# Reading the interface of a minibinder against a PqqD family protein

The target is a PqqD family protein from Betaproteobacteria: MKSAKLKLRPHVRLETDAEGKGGMMLDTQSGTICACNESAWASLKALKRGADADALAKGLTTIFEVDPDTARKDVLALVGELQLMDLLEQK

The starting design is a 90-residue minibinder: SILYDALSLKRAYFVNFSILESIKQLLREYQEEPEIETEEDLFELLFSEEFQEVLAETIYEYFKSQGFNPDKERIRRAIEIYIKYILEEQ

The two are predicted to dock like this:
């Protein structure tokens, strides 16, 4: 059974660095700006388009030397933080 | 190295900063200056280049202190976006 599709809400903006490898997240509703490490940035870009947890975890194992179970655990933790900040679309 | 995610040193994380709270803190400092009496004075201050530059330097230095190498131009754009957003919600 596939995980539900996860997507950042429209008021969450991603501002890419000039190099294109990193960036920052701005929540225009709360006024929070975030500096992101490479793993978070890769996942946030995918979430901007929409992705399920399995797709996010596969992305991490492709980019980094991490086993699938650790990648999935890291993704679920990131998603949990985004949910607590109300940055994910409901549904 | 950035390839060492198996050591959990590279797990996804971010460090956040509240632009709103920083605005509030700076405005307290400006209240020692008696020139801000109206909403129009407040709007002029919030849109001023000097005020927004002080915010950008504060955020930049904070992120640098946390080990990031932020792009200052992106910080300045984020500040401008947020200030416009909160004023449009009035």
């Amino acid at each position: 059974m596939k995980s539900a599709k996860l997507k950042l809400r429209p008021h969450v903006r991603l501002e890419t660095d000039a190099e294109g490898k990193g960036g920052m997240m701005l929540d225009t509703q709360s006024g929070t700006i975030c500096a992101c490490n490479e793993s978070a940035w890769a996942s946030l870009k995918a979430l901007k388009r929409g992705a399920d947890a399995d797709a996010l975890a596969k992305g991490l194992t492709t980019i980094f030397e991490v086993d699938p179970d650790t990648a999935r655990k890291d993704v679920l933790a990131l998603v949990g933080e985004l949910q607590l900040m109300d940055l994910l679309e409901q549904k | 190295s950035i390839l060492y995610d198996a050591l959990s040193l590279k797990r996804a994380y971010f460090v956040n900063f509240s632009i709103l709270e920083s605005i509030k803190q700076l405005l307290r400092e400006y209240q020692e200056e008696p020139e801000i009496e109206t909403e129009e004075d407040l709007f002029e201050l919030l849109f001023s280049e000097e005020f927004q530059e002080v915010l950008a330097e504060t955020i930049y230095e904070y992120f640098k202190s946390q080990g990031f190498n932020p792009d200052k131009e992106r910080i300045r754009r984020a500040i401008e976006i947020y200030i416009k957003y909160i004023l449009e919600e009035q």

The site centers on the target strand running from G31 to C36, which pairs with the binder's strand through backbone hydrogen bonds. On one side lie the target's helices, with hydrophobic residues such as L78, L82 and M85. On the other, the binder's fourth and fifth helices cover the target's M24, L26 and I33, bordered by the charged R13, E15 and D17.

All structures and binding effects here are computed rather than measured, so they may be mistaken. Each mutant is made from the incumbent, the best design so far, and compared with it.

## 1. F to Q at position 14

This substitution in the binder's strand is predicted to diminish binding sharply. F14 rests against the target's M25, C34, C36, L78, L82 and M85, a nonpolar pocket between sheet and helix. The mutant cannot be placed reliably on the target, so its contacts are unknown, but a polar amide is probably a poor replacement for the ring. F14 stays.

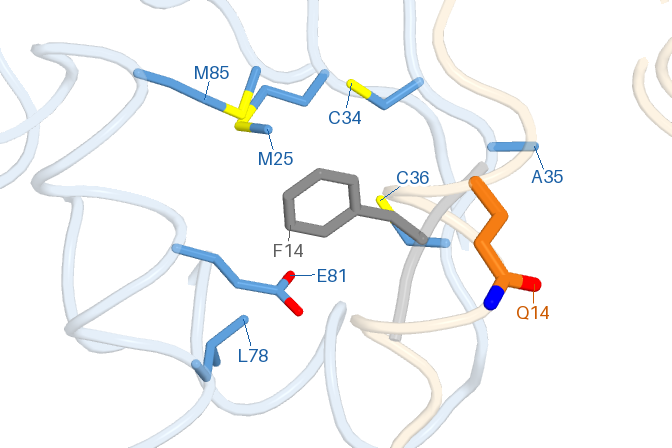
F to Q at position 14, overlaid on the earlier pose, with the old side chain gray, the new one orange, and target residues including C34, C36, L78 and M85 blue. Only one of the repeated predictions is pictured each time, with dashes for its possible hydrogen bonds; the text goes by what most predictions agree on, which may be fewer bonds.

## 2. R to H at position 74

Histidine at this spot in the fifth helix leaves predicted binding about the same. R74 touches the target's T16 and M24 and hydrogen-bonds to the T16 backbone. H74 keeps M24 but exchanges T16 for D17. The trade looks even, and the starting design remains the incumbent.

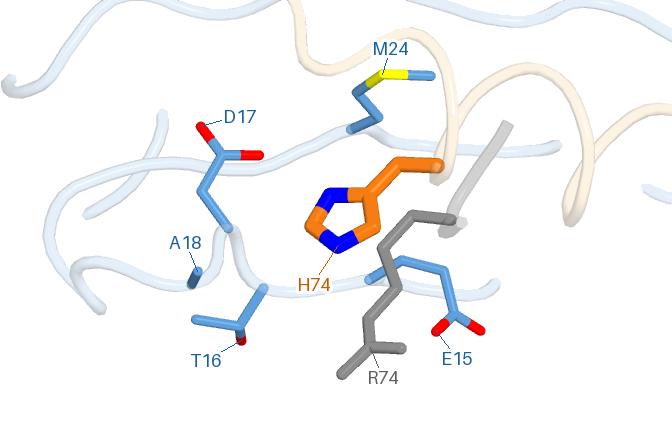
R to H at position 74, beside the target's T16, D17 and M24.

## 3. F to Y at position 63

Tyrosine here in the fourth helix is predicted to diminish binding greatly. F63 lies on the target's M24, I33, C34 and A35, right beside the paired strands. Tyrosine adds only a hydroxyl, yet the mutant has no dependable bound arrangement. The site may lack room for that group or make it costly to bury. The substitution is dropped.

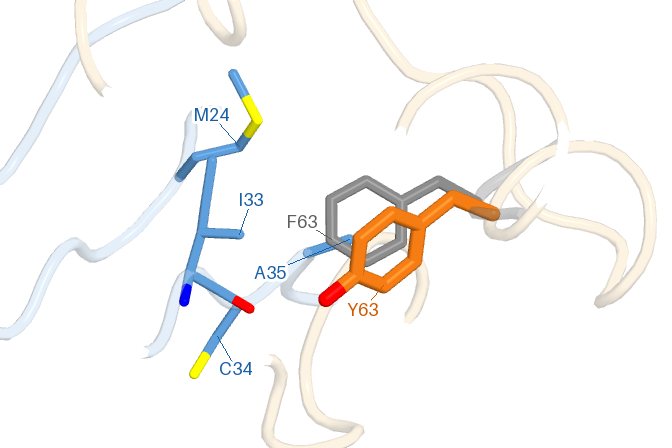
F to Y at position 63, overlaid on the earlier pose, with the target's M24, I33, C34 and A35.

## 4. A to P at position 12

Proline in the loop before the binder's strand is predicted to boost binding greatly. A12 reaches only the target's S39 and A40. P12 keeps both and extends to L60, D74 and L78, while the binder's N16 gains contact with the target's M85.

The ring offers more nonpolar surface to the target's helices, and it also restricts the backbone, which could hold the loop in a shape suited to strand pairing. Either effect may contribute. This mutant becomes the incumbent, and P12 is carried forward.

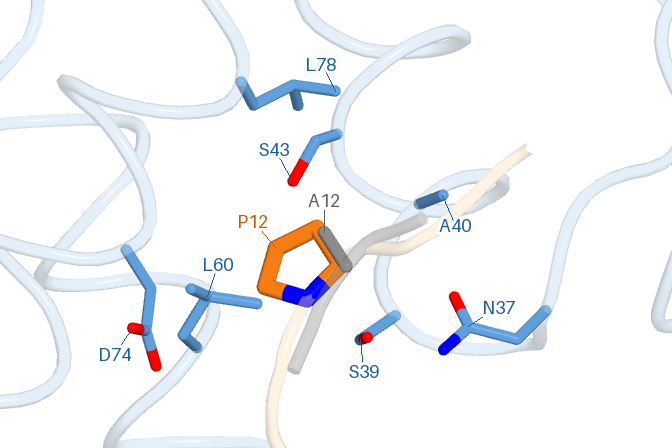
A to P at position 12, among the target's S39, A40, L60, D74 and L78.

## 5. F to M at position 63

Putting methionine at position 63 is predicted to diminish binding by a wide margin. In the incumbent, F63 sits against the target's I33, C34 and A35. M63 touches all of them and M24 too, so lost contacts do not explain the result. A flexible chain may fill this space less well than a rigid, flat ring. F63 is retained.

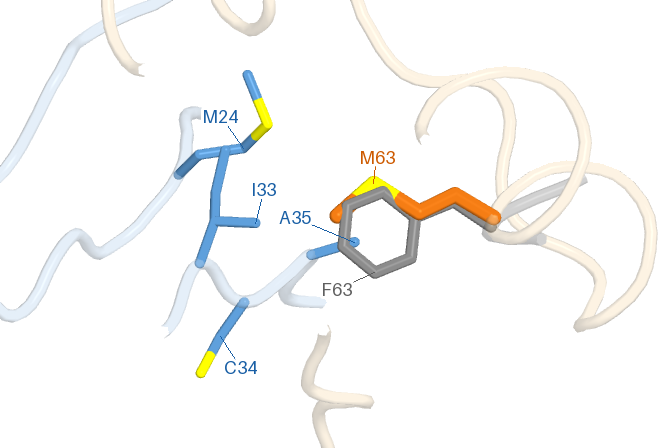
F to M at position 63, facing the target's M24, I33, C34 and A35.

## 6. F to Y at position 63, with P12 present

On the P12 background, tyrosine is again predicted to diminish binding severely. This time there is a pose to inspect. Y63 touches the target's M24 and A35 and hydrogen-bonds to the backbone of I33 and A35, but gives up the nonpolar contact F63 has with I33 and C34. The binder's A78 also picks up I33.

The new hydrogen bonds apparently fail to make up for the altered fit. Together with the methionine result, this suggests a preference for an aromatic ring with no polar tip. The incumbent stands.

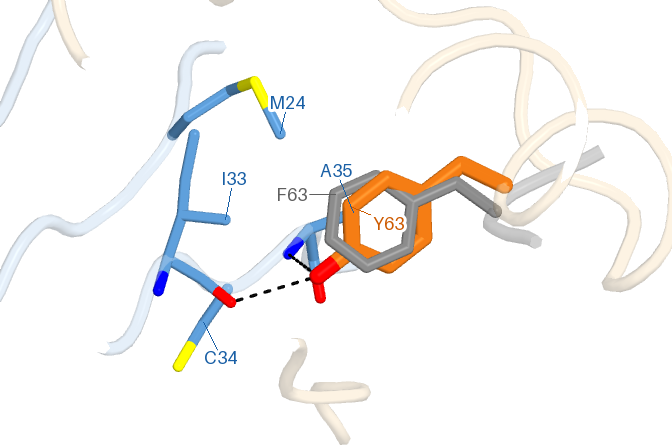
F to Y at position 63, shown with the target's M24, I33, C34 and A35.

## 7. S to V at position 18

Valine at the end of the binder's strand is predicted to diminish binding steeply. S18 only grazes the target's G31 and T32, and the mutant yields no trustworthy pose, so the contacts leave the cause open. The binder's neighboring F17 and I19 both make backbone hydrogen bonds to the target, and a branched side chain between them might disturb that pairing. Serine is kept.

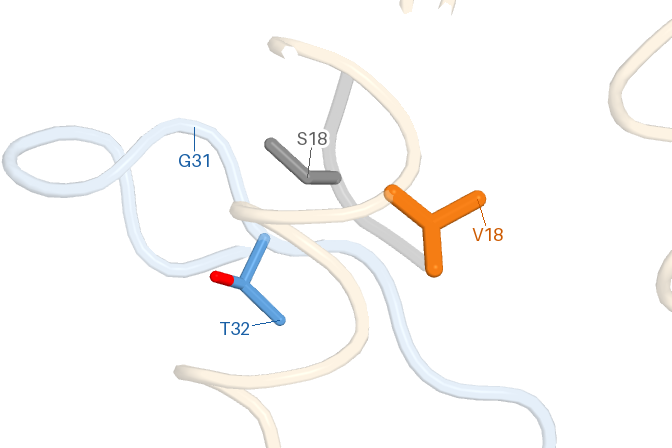
S to V at position 18, overlaid on the earlier pose, near the target's G31 and T32.

## 8. R to H at position 74, with P12 present

Predicted binding hardly moves when histidine is tried on this background. As before, H74 loses the arginine's interactions with the target's T16 and lies against D17 and M24. The hydrogen bond from R74 therefore seems replaceable, although histidine offers no advantage and is not adopted.

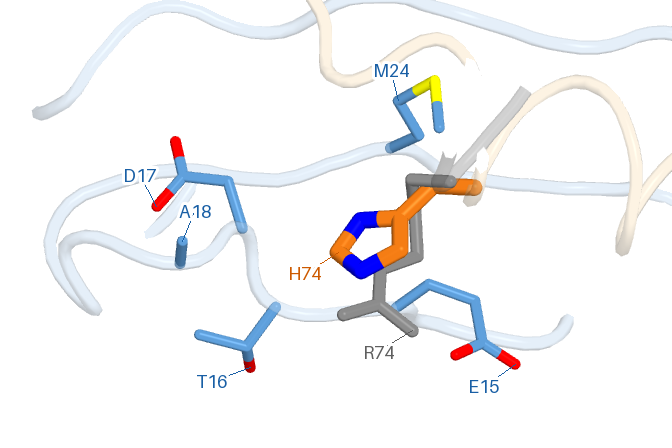
R to H at position 74, with the target's E15 through A18 and M24.

## 9. L to F at position 7

Phenylalanine in the first helix makes no appreciable difference to predicted binding. Neither L7 nor F7 holds a lasting contact with the target. Elsewhere, the binder's R77 comes near the target's R13, a meeting of positive charges that carries no evident net cost. L7 remains.

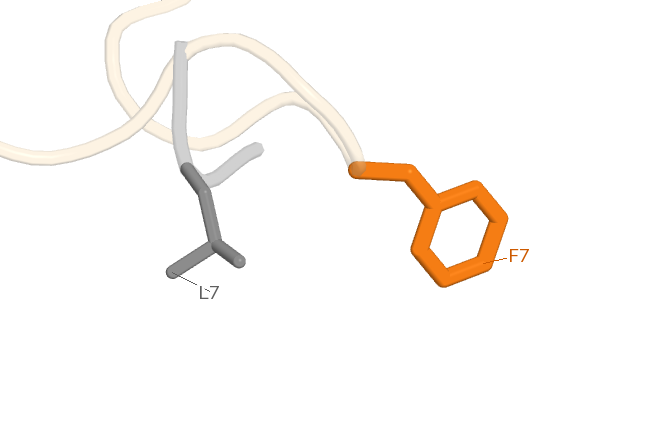
L to F at position 7, with the old binder overlaid on the new pose and no target residue close enough to draw.

## 10. K to H at position 10

This mutant is predicted to bind about as well as the incumbent. K10, in the first helix, hydrogen-bonds to the target's S39 through its backbone. H10 preserves that bond, touches F64 and V66, and hydrogen-bonds to D74. The backbone of the binder's L9 also bonds to S39. These extra contacts may only repay the cost of displacing water, and the substitution is left behind.

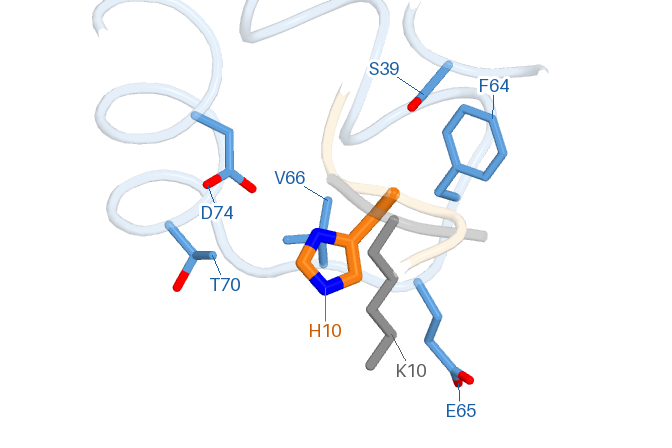
K to H at position 10, near the target's S39, F64, V66 and D74.

## 11. S to R at position 8

With arginine at this first-helix position, predicted binding is essentially unchanged. S8 just brushes the target's N37, and R8 finds no consistent partner. A long charged side chain presumably adds little if it stays in solvent. The incumbent keeps S8.

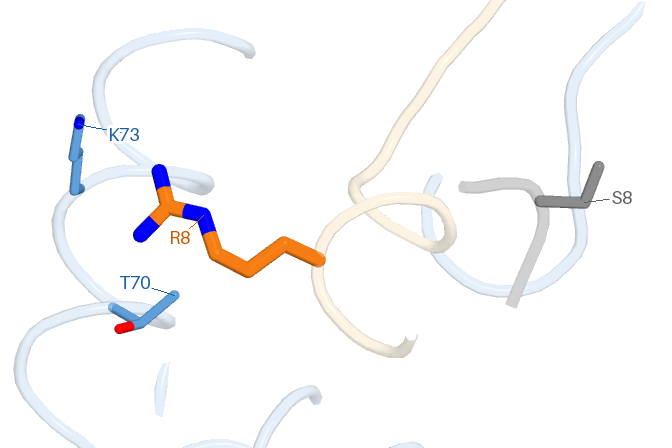
S to R at position 8, with the old binder overlaid on the new pose and the target's T70 and K73 drawn.

## 12. L to A at position 9

Trimming this first-helix leucine to alanine is neutral for predicted binding. L9 makes only glancing contact with the target's S39, and A9 is similarly light against N37 and S39. The larger side chain seems to do little at the interface, but removing it gains nothing, so it stays.

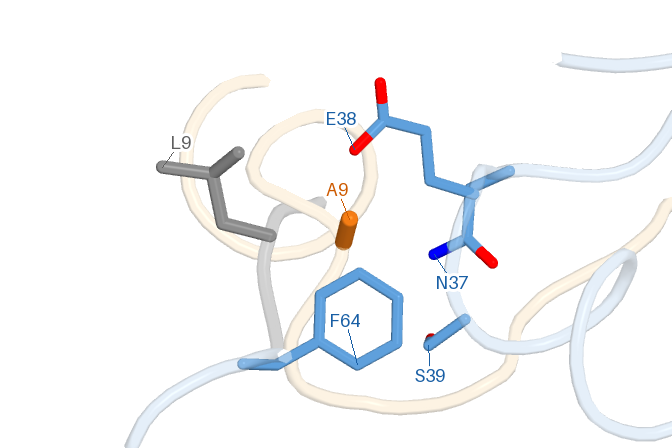
L to A at position 9, beside the target's N37, E38, S39 and F64.

## 13. R to V at position 74

Valine at this fifth-helix position is predicted to boost binding. V74 gives up the arginine's contact and hydrogen bond with the target's T16 and settles against E15, D17 and M24. Around it, the binder's F63 and P70 gain contact with the target's M24, and its D71 with D17.

Histidine also removes the arginine and touches D17 without helping, so loss of the charge is unlikely to be the whole explanation. A compact nonpolar side chain may let this part of the binder close more snugly around M24. The new incumbent carries both P12 and V74.

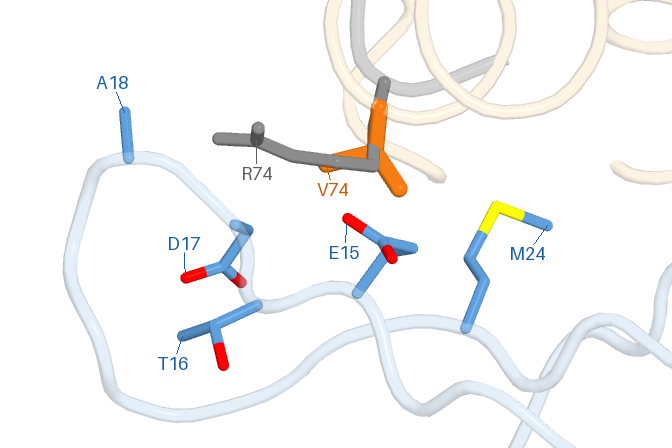
R to V at position 74, with the target's E15, T16, D17 and M24.

## 14. Y to H at position 85

Predicted binding holds level with histidine near the end of the fifth helix. Y85 leans on the target's T28, and H85 does likewise while adding a hydrogen bond to the T28 backbone. At the edge of an interface, water probably competes well for such a bond. Y85 is kept.

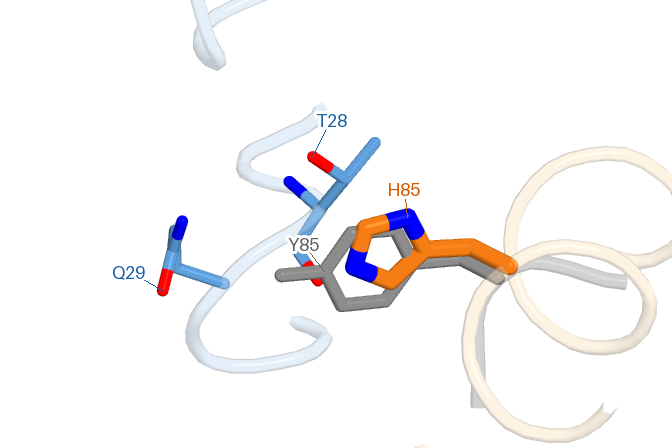
Y to H at position 85, next to the target's T28 and Q29.

## 15. F to Q at position 14, with P12 and V74 present

On this background too, glutamine is predicted to diminish binding drastically. The incumbent's F14 nestles among the target's C34, C36, L78, E81, L82 and M85, whereas Q14 keeps no stable contact.

The losses spread along the binder. The backbone hydrogen bonds from K10 to the target's S39 and from R11 to its N37 disappear, as does the contact of R11 with the target's D74. F14 likely anchors this whole segment, and it stays.

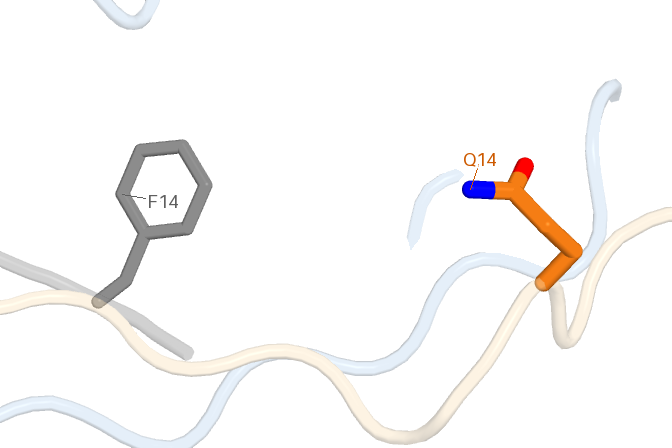
F to Q at position 14, with the old binder overlaid on the new pose and no target residue within drawing range.

## 16. I to L at position 2

Leucine near the binder's N terminus has no clear effect on predicted binding. Neither isomer engages the target consistently. The binder's K10 gains contact with the target's E65 and a hydrogen bond to its backbone, but these peripheral additions bring no apparent benefit. The incumbent is unchanged.

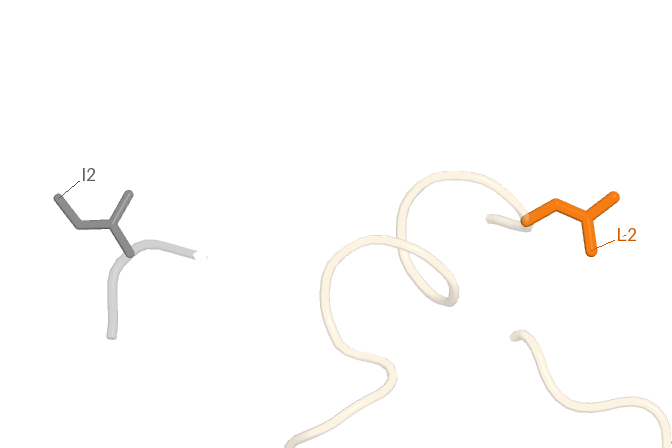
I to L at position 2, with the old binder overlaid on the new pose and no target residue near enough to show.

## 17. I to K at position 75

Lysine here in the fifth helix is predicted to diminish binding heavily. I75 rests on the target's M24, while K75 has no persistent target contact. The binder's P70 also loses M24, its V74 loses E15 and D17, and its K84 ends up near the target's like-charged R13.

A charged group is a poor partner for methionine, and the wider changes suggest that the helix shifts on the target. I75 is retained.

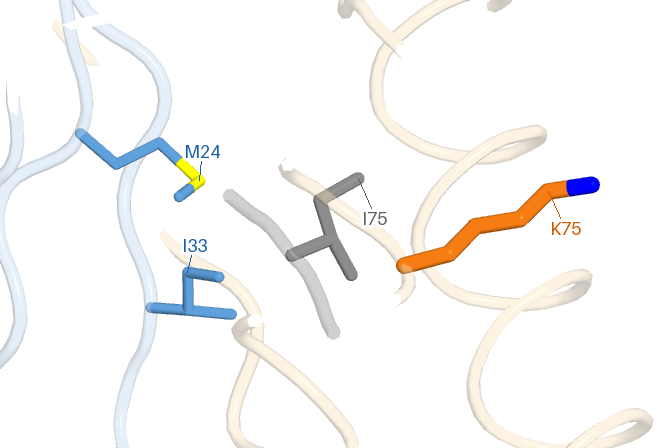
I to K at position 75, with the target's M24 and I33.

## 18. A to N at position 6

Swapping this first-helix alanine for asparagine leaves predicted binding where it is. Neither residue maintains contact with the target, so the added amide presumably has nothing there to bond with. The substitution is not carried forward.

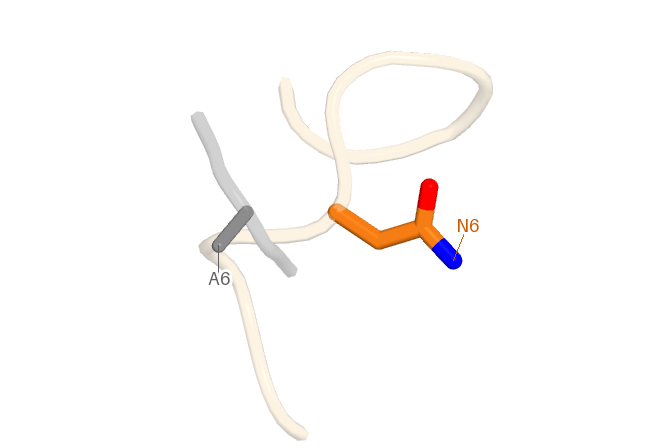
A to N at position 6, with no target residue close enough to appear.

## 19. F to Y at position 17

Tyrosine at this strand position is predicted to leave binding roughly as it is. F17 shares a backbone hydrogen bond with the target's I33 and also lies against that residue. Y17 loses the packing but keeps the bond, which suggests that the backbone matters more here. The same chemical change is thus tolerated at position 17 and costly at position 63. The incumbent keeps F17.

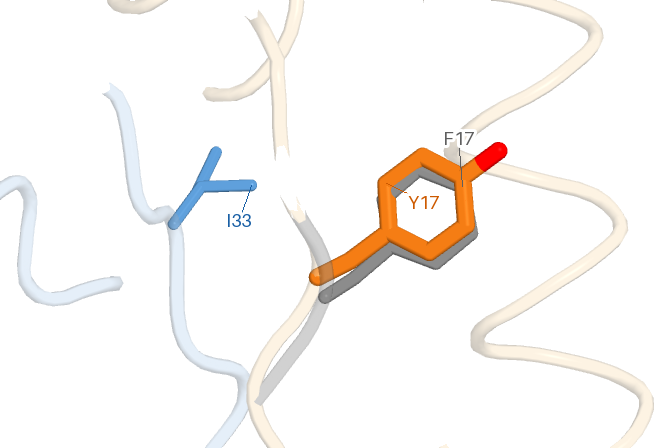
F to Y at position 17, beside the target's I33.

## What this target wants from a binder

The best design overall combines A to P at position 12 with R to V at position 74, and is predicted to bind far better than the start, with a confidently modelled interface.

Its sequence is: SILYDALSLKRPYFVNFSILESIKQLLREYQEEPEIETEEDLFELLFSEEFQEVLAETIYEYFKSQGFNPDKEVIRRAIEIYIKYILEEQ

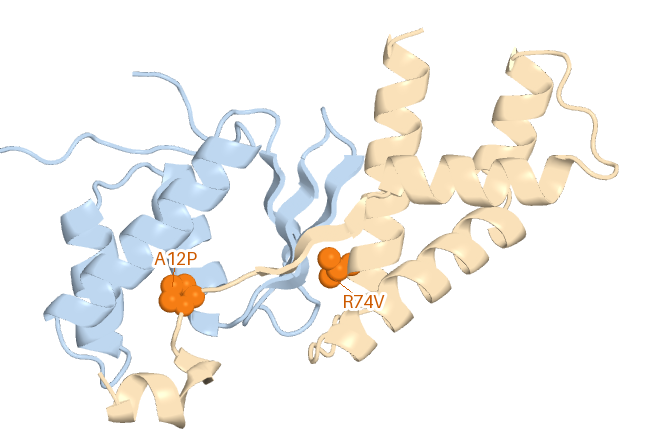
The whole final complex, with the target pale blue, the binder pale orange and the side chains that differ from the start as orange spheres.

The predictions favor a binder whose backbone pairs with the target's exposed strand edge, with Y13, V15, F17 and I19 bonding to the target's N37, A35, I33 and G31, respectively. Nonpolar side chains flank that pairing. Toward the target's helices, the preference is for phenylalanine at binder position 14, in the pocket by L78, L82 and M85, and proline at position 12, reaching L60 and L78. Around the target's M24, it is for phenylalanine at binder position 63, a hydrophobic residue such as isoleucine at 75, and a compact one such as valine at 74.

The predictions argue against glutamine at 14, lysine at 75, tyrosine or methionine at 63, and valine in place of the small serine at 18. They are indifferent to the substitutions tried in the first helix and to extra hydrogen bonds at the rim. What they favor is an undisturbed strand pairing with closely fitted nonpolar side chains on both sides.